Side-chain changes in a minibinder against a cold shock protein

The starting design is a 94-residue minibinder that rests its third and fourth helices against a CspA-family cold shock protein from Oxalobacteraceae.

Target sequence: MNEGRIKNFDILKGFGFITRPKGKELFFHWTDVKSHHQGAAVLVGALVNFEISEEKPNRAKNVILVT

Starting binder: SERRRRAEELAEKAARGELSPEEAEELLELIAELSPSPLIRRSARQNARQFREARRRYEAWDPEKYRRIVRFRFRAFVREAMRHLGIRVRFRSQ

Predicted starting complex, target first:
């Protein structure tokens, strides 16, 4: 649905930003990455799918690494 | 190779939550050198830079916060990196 790439990720602070072909960059926290049963790593440059938070429209949630 | 064996040793320490910040930076640099995955190499370089930058800015390392970083965010990255290198390390959920 929503698609973008992880622009950067601060592993010490636990957050980063997603760039999109259209629209502003979106904030994400590492706990927004959907992978609780697999312990997925955050990879800079990876293609992701995500939802935009209704409560915080500049924040991604349910982030899924496509690649 | 000597670097691959060192990476395995450090990854086992990471799995036990026993990795120092200096050792984490070393492991990240080894991953950046050894990994066949361009994404993992790129991420490893950025992560290593972040450890170096934190030290340069004189940020205090809260031992408990650091242990949580190693236990969760860093462990996930190391697990993925080791899988791509074919290095078997047991990562327990504790």
């Amino acid at each position: 649905m929503n698609e973008g790439r992880i622009k950067n990720f601060d592993i010490l602070k636990g957050f980063g930003f997603i760039t999109r072909p259209k629209g502003k960059e979106l904030f994400f926290h590492w706990t927004d990455v959907k992978s609780h049963h697999q312990g997925a790593a955050v990879l800079v440059g990876a293609l992701v799918n995500f939802e935009i938070s209704e409560e915080k429209p500049n924040r991604a949630k349910n982030v899924i690494l496509v690649t | 190779s000597e670097r691959r064996r060192r990476a395995e040793e450090l990854a086992e320490k990471a799995a036990r939550g026993e990795l120092s910040p200096e050792e984490a930076e070393e492991l990240l640099e080894l991953i950046a050198e050894l990994s066949p995955s361009p994404l993992i190499r790129r991420s490893a370089r950025q992560n290593a830079r972040q450890f170096r930058e934190a030290r340069r800015r004189y940020e205090a390392w809260d031992p408990e916060k650091y242990r949580r970083i190693v236990r969760f965010r860093f462990r996930a990255f190391v697990r993925e990196a080791m899988r791509h290198l074919g290095i078997r390390v047991r990562f327990r959920s504790q």

Binder helix 3 runs from target V44, G45 and A46 to the stretch spanning target F9 to L12. Helix 4 also meets target I11 and L12, and reaches target G14, W30, A41 and L43. Much of this surface consists of loops, which offer both nonpolar side chains and backbone groups for hydrogen bonding. All structures here are computed, as are the effects judged from their interfaces; nothing is measured. Each mutant carries one change to the current lead, the best binder so far, and is compared with it.

1. Q: What does S43P do in binder helix 3? A: Predicted affinity decreases sharply. Binder S43 hydrogen-bonds to the backbone of target V44, and with proline there, no reliable binding arrangement emerges. Proline has no hydroxyl to make that bond and tends to distort helices, either of which could contribute. The starting design remains the current lead.

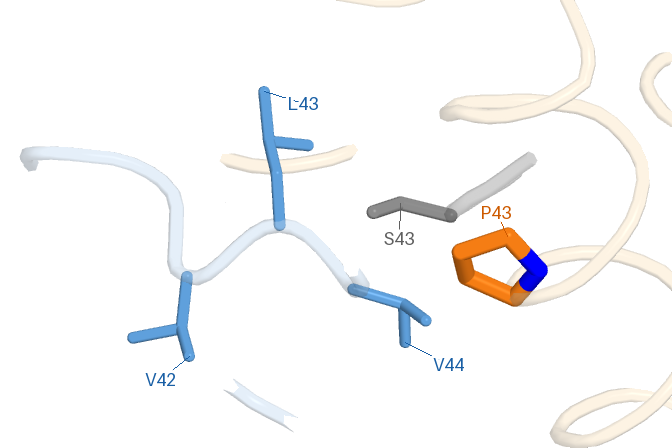
S43P is shown beside target V42, L43 and V44, with the old side chain in gray, the new one in orange and target residues in blue. Throughout, dashed lines are the polar contacts of just the one model drawn; some don't hold up in repeat predictions, and the text doesn't count them.

2. Q: How does F51L, further along helix 3, fare? A: It is predicted to weaken binding greatly. The ring of binder F51 lies against target I11 and L12, whereas the mutant cannot be placed on the target with confidence. Leucine is also nonpolar, so the size or flat face of the ring probably matters. F51 stays.

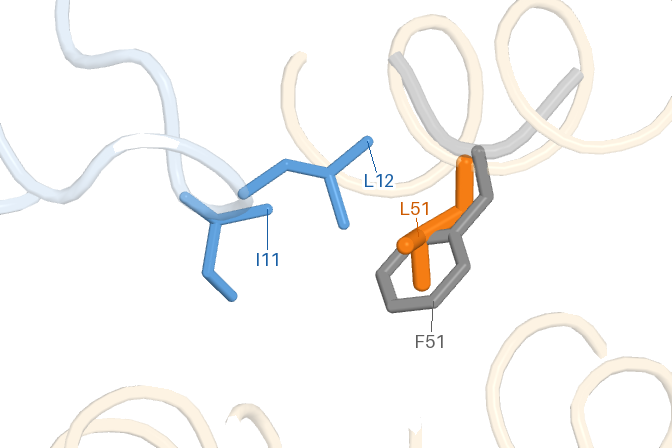
F51L appears with target I11 and L12.

3. Q: What follows from R73V in binder helix 4? A: Predicted affinity decreases steeply, and the change is dropped. Binder R73 hydrogen-bonds to the backbone of target I11 and L12 while leaning on target G14 and W30. The mutant's position is uncertain, but valine is short and its side chain cannot form hydrogen bonds, which plausibly explains the loss.

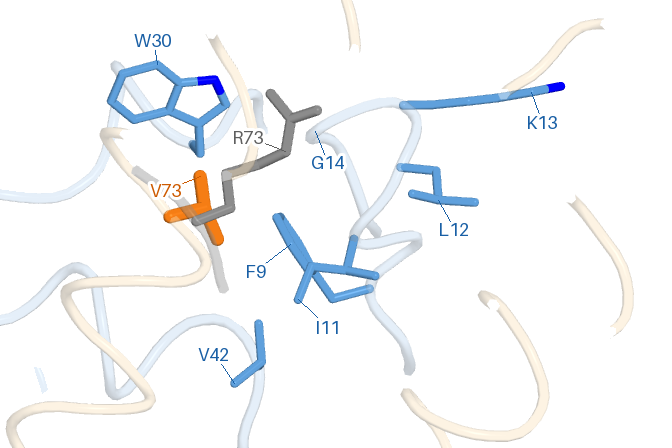
R73V is drawn among target residues including I11, L12, G14 and W30.

4. Q: And R73K at the same position? A: This is predicted to weaken binding severely, so arginine stays. Lysine preserves the positive charge, yet no dependable model of the complex results. Charge alone seems insufficient: arginine's broad guanidinium group may engage the backbone of target I11 and L12 in a way that lysine's amine cannot.

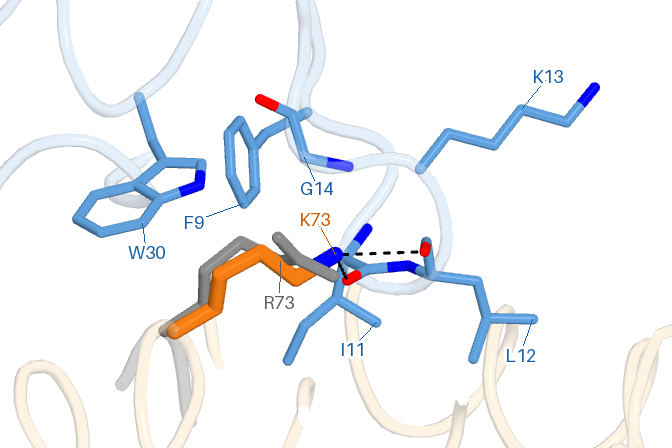
R73K is shown near target F9, I11, L12, K13, G14 and W30.

5. Q: What is the effect of S43Q? A: Predicted affinity decreases. Glutamine retains the hydrogen bond to the backbone of target V44 and adds packing against that residue, so the contacts do not explain the decline. A longer, more flexible side chain may simply fit less comfortably where serine already reaches. The current lead keeps S43.

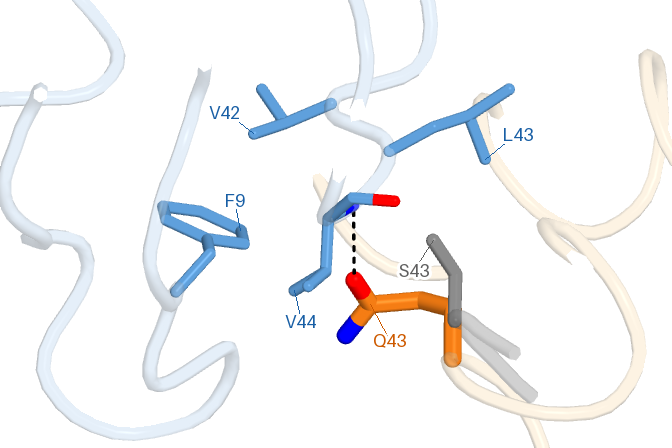
S43Q appears alongside target F9, V42, L43 and V44.

6. Q: How does the binder respond to F77L in helix 4? A: The change is predicted to weaken binding and is set aside. Binder F77 rests on target L43, while leucine meets target V42 instead. Binder S43 gains a hydrogen bond to the backbone of target V42 and contact with target V44, and binder I69 now touches target I11. These additions apparently do not make up for the ring.

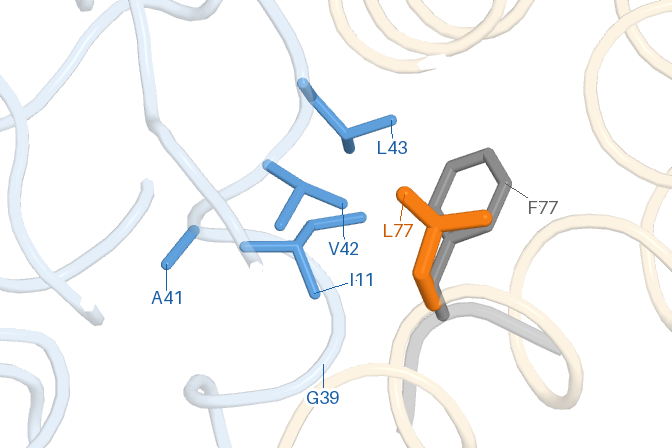
F77L is drawn with target I11, G39, A41, V42 and L43.

7. Q: What happens with L39V in helix 3? A: There is a decrease in predicted affinity. Binder L39 covers target G45 and A46; valine keeps A46 but trades G45 for target L43. Leucine's extra reach may suit these small strand residues better, and valine is generally less favorable in a helix. L39 is retained.

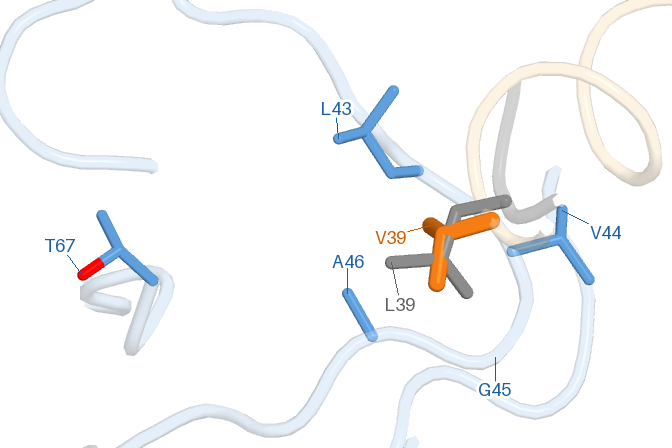
L39V is shown with target L43, V44, G45, A46 and T67.

8. Q: What about I40M, next door? A: It is predicted to weaken binding, leaving the current lead unchanged. Binder I40 only grazes target L43, and methionine just brushes target V44. Further away, binder Q50 loses its packing against target D10. A shift in how the helix sits could be responsible, though the local contacts say little.

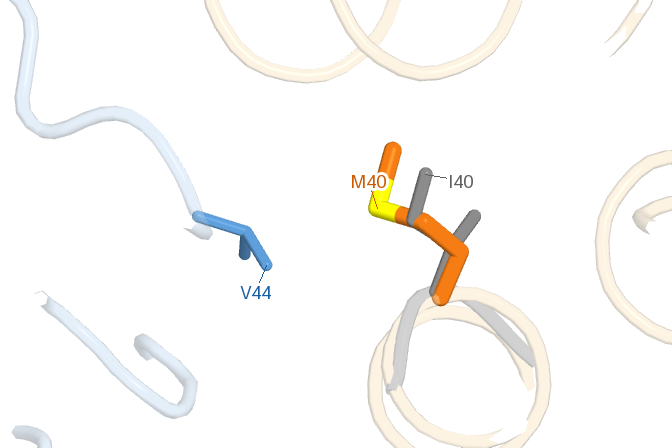
I40M appears near target V44, with the old binder superimposed on the new pose.

9. Q: What does R73W do to the interface? A: Predicted affinity decreases by a wide margin. Tryptophan offers a large surface and a ring nitrogen that can donate a hydrogen bond, but the mutant has no trustworthy placement. A rigid ring probably cannot reproduce arginine's reach to the backbone of target I11 and L12. The change is discarded.

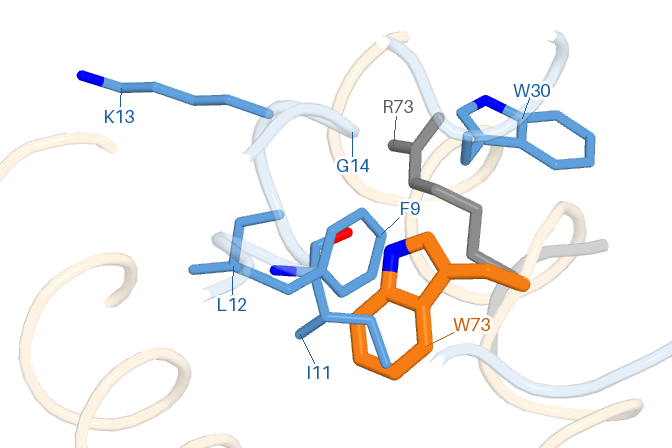
The R73W mutant is overlaid on the earlier design's pose, near target residues including I11, L12, G14 and W30.

10. Q: How does R73Y compare with the current lead? A: It is predicted to weaken binding greatly, and R73 is kept. How this mutant would sit is unresolved. Together with valine, lysine and tryptophan, tyrosine suggests that the site depends on arginine's particular combination of length, charge and hydrogen-bonding geometry.

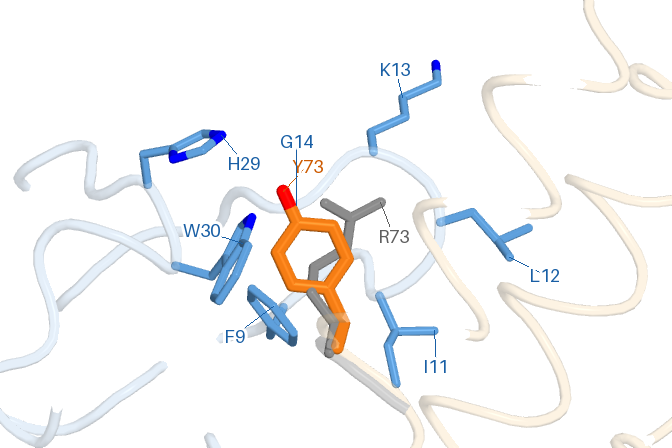
The R73Y mutant is superimposed on the earlier design's pose, beside target residues including I11, L12, H29 and W30.

11. Q: What comes of F77V? A: Predicted affinity decreases markedly, so F77 stays. The ring that lies on target L43 is gone, and the complex can no longer be modelled reliably. Valine is smaller than leucine and costs more here, consistent with a position that needs enough nonpolar bulk to reach the target loop.

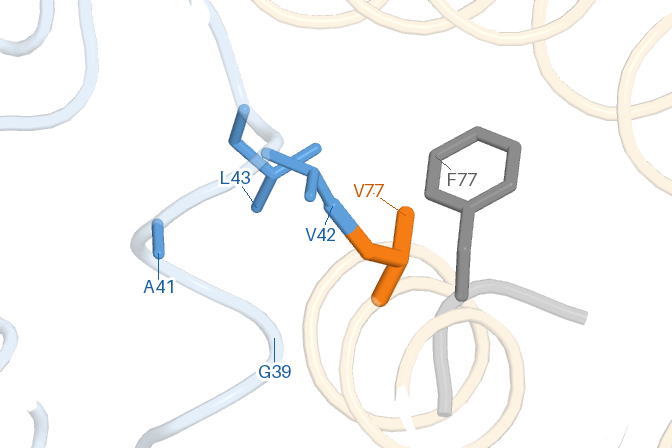
F77V is shown beside target G39, A41, V42 and L43.

12. Q: How does E80M in helix 4 turn out? A: This change is predicted to weaken binding. Binder E80 contacts target A41, whereas methionine lies against target L43, and binder Q50 loses its contact with target D10. Pairing nonpolar side chains evidently does not guarantee a gain, perhaps because the wider fit shifts. E80 is retained.

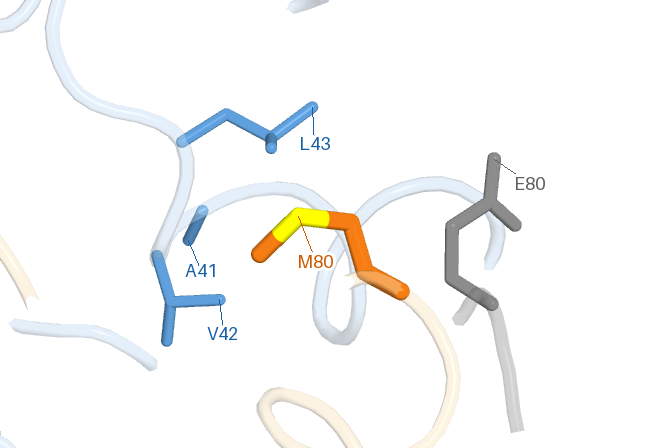
E80M appears with target A41, V42 and L43.

13. Q: What is the result of F74V in helix 4? A: Predicted affinity increases substantially. Binder F74 presses against target I11, which valine scarcely reaches, while binder Q50 and R73 both gain packing against I11. The large ring may crowd this spot, so that a smaller side chain lets the target loop settle against the residues that hydrogen-bond to it. The F74V mutant becomes the current lead.

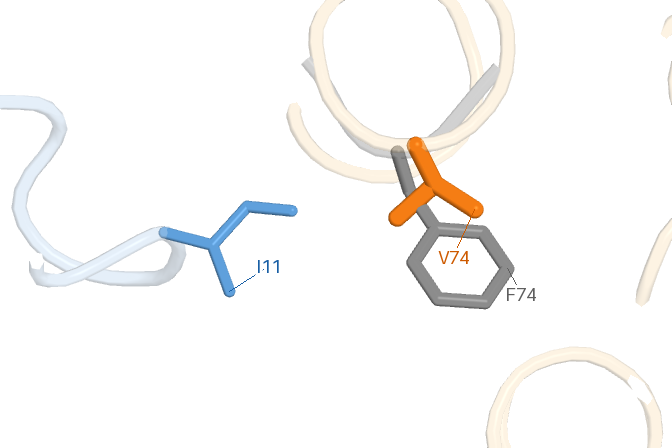
F74V is drawn next to target I11.

14. Q: With F74V in place, what does I69M do? A: It is predicted to weaken binding severely and is not carried forward. Binder I69, in helix 4, sits against target L12, but the methionine mutant yields no convincing bound arrangement. Compact, branched isoleucine may support that target leucine better than a flexible chain does.

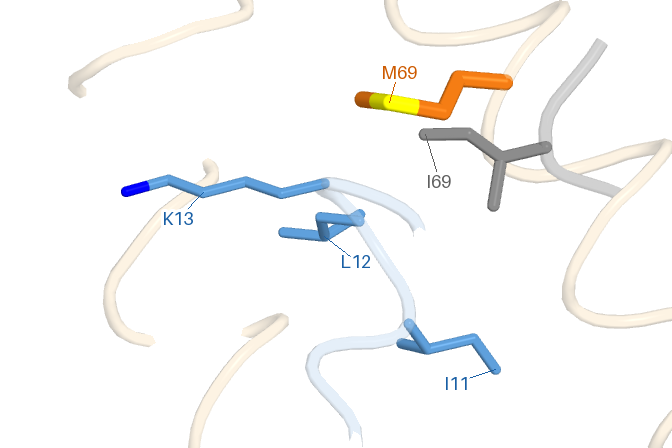
I69M is shown with target I11, L12 and K13.

15. Q: How does N47V in helix 3 affect the current lead? A: The decrease in predicted affinity is large. Valine keeps asparagine's contact with target I11 and adds target V42. On helix 4, however, binder R79 loses a hydrogen bond to the backbone of target Q38, and binder E80 loses contact with target A41. These distant losses may outweigh the local gain, and the change is dropped.

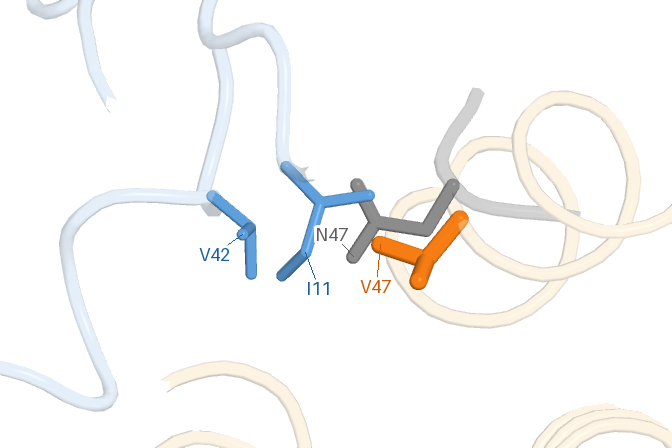
N47V appears beside target I11 and V42.

16. Q: What does R73K do now that the binder carries F74V? A: Predicted affinity again decreases sharply. In the current lead, R73 packs against target I11, G14 and W30 as well as bonding to the backbone of target I11 and L12. Lysine leaves the binder's placement in doubt, suggesting that the need for arginine holds with either neighbor at position 74. R73 stays.

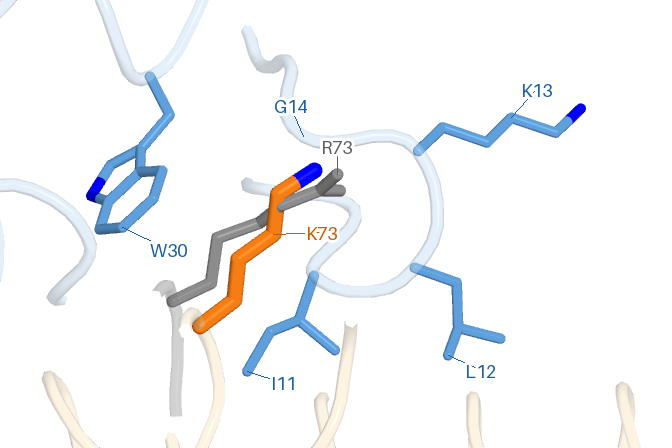
R73K is drawn with target I11, L12, K13, G14 and W30.

17. Q: What happens with Q50F in helix 3? A: It is predicted to weaken binding greatly, so Q50 is kept. Glutamine hydrogen-bonds to the backbone of target F9 and I11 and touches target D10, I11 and L12; phenylalanine retains only the D10 contact. Binder N47 takes over the backbone bonds and binder F77 reaches target I11, but binder R79 loses its bond to target Q38. The rearrangement seems a poor substitute for glutamine's amide.

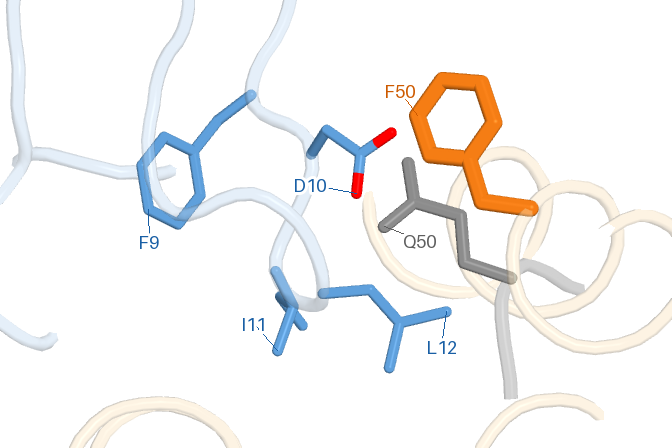
Q50F is shown against target F9, D10, I11 and L12.

18. Q: How does R42M in helix 3 fare? A: Predicted affinity decreases. Binder R42 lies against target V44, while methionine makes only glancing contact with it. Although arginine is charged, its long side chain can supply useful packing, and losing that may explain the result. The current lead keeps R42.

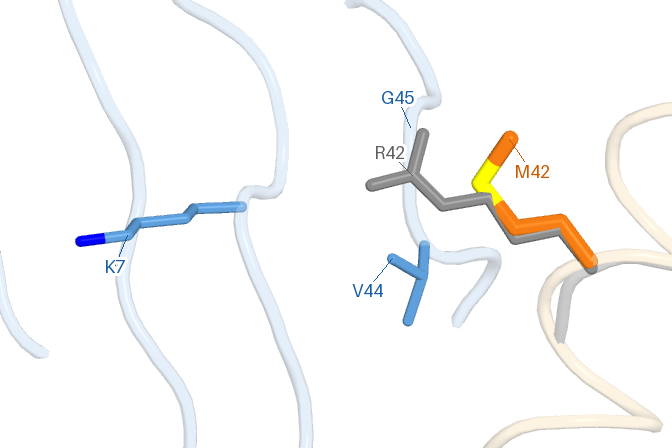
R42M appears near target K7, V44 and G45.

19. Q: What is the effect of N47Y? A: It is predicted to strengthen binding and is kept. Where asparagine packs only against target I11, tyrosine spans target F9, I11 and V44 and hydrogen-bonds to the backbone of target V42, although binder Q50 gives up its packing against I11. The ring probably fills a nonpolar patch while its hydroxyl reaches the backbone, a combination that valine cannot offer.

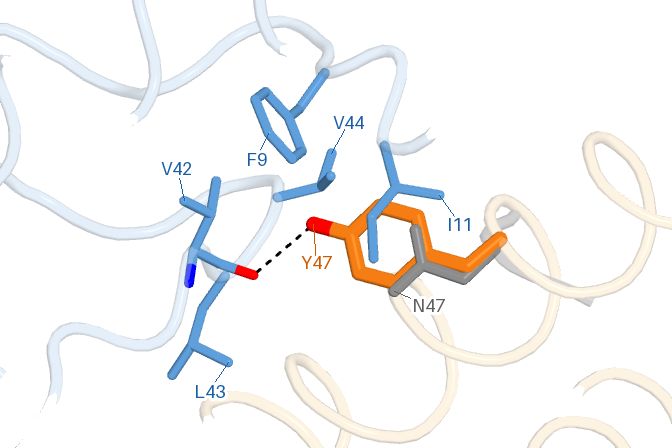
N47Y is drawn among target F9, I11, V42, L43 and V44.

The best design overall is F74V+N47Y. Its predicted affinity is far higher than that of the starting design, and its interface is modelled with confidence.

Final binder: SERRRRAEELAEKAARGELSPEEAEELLELIAELSPSPLIRRSARQYARQFREARRRYEAWDPEKYRRIVRFRVRAFVREAMRHLGIRVRFRSQ

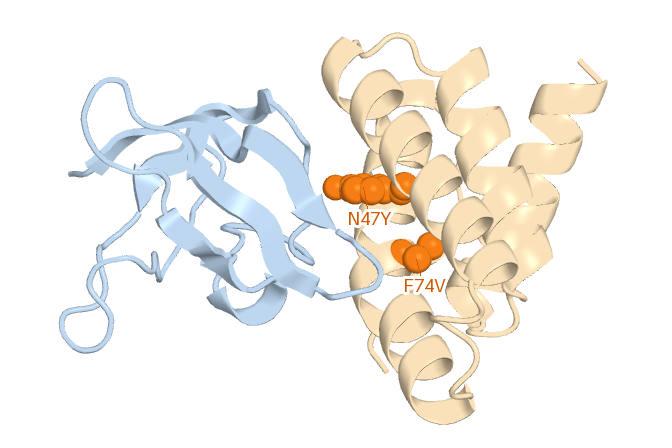
The whole final complex is shown with the target in pale blue, the binder in pale orange and the side chains changed by F74V+N47Y as orange spheres.

Against this target, the predictions favor a binder that hydrogen-bonds to exposed backbone while covering the nonpolar side chains beside it. The bonding falls to arginine at binder position 73 for target I11 and L12, glutamine at 50 for target F9 and I11, and a small serine at 43 for target V44. Tyrosine at binder position 47 does both jobs, bonding to target V42 and covering target F9, I11 and V44.

For the surrounding packing, the predictions favor phenylalanine at binder positions 51 and 77, isoleucine at 69 and leucine at 39, with binder I40, R42 and E80 each preferred over methionine. Binder position 74 does better with valine than with phenylalanine, probably because target I11 needs room. They argue against replacing binder R73, even with lysine, putting proline or glutamine at 43, valine at 47 or phenylalanine at 50, and shrinking the side chains at 39, 51 or 77. Several mutants gain a contact yet lose predicted affinity, so each change is best judged across the whole interface.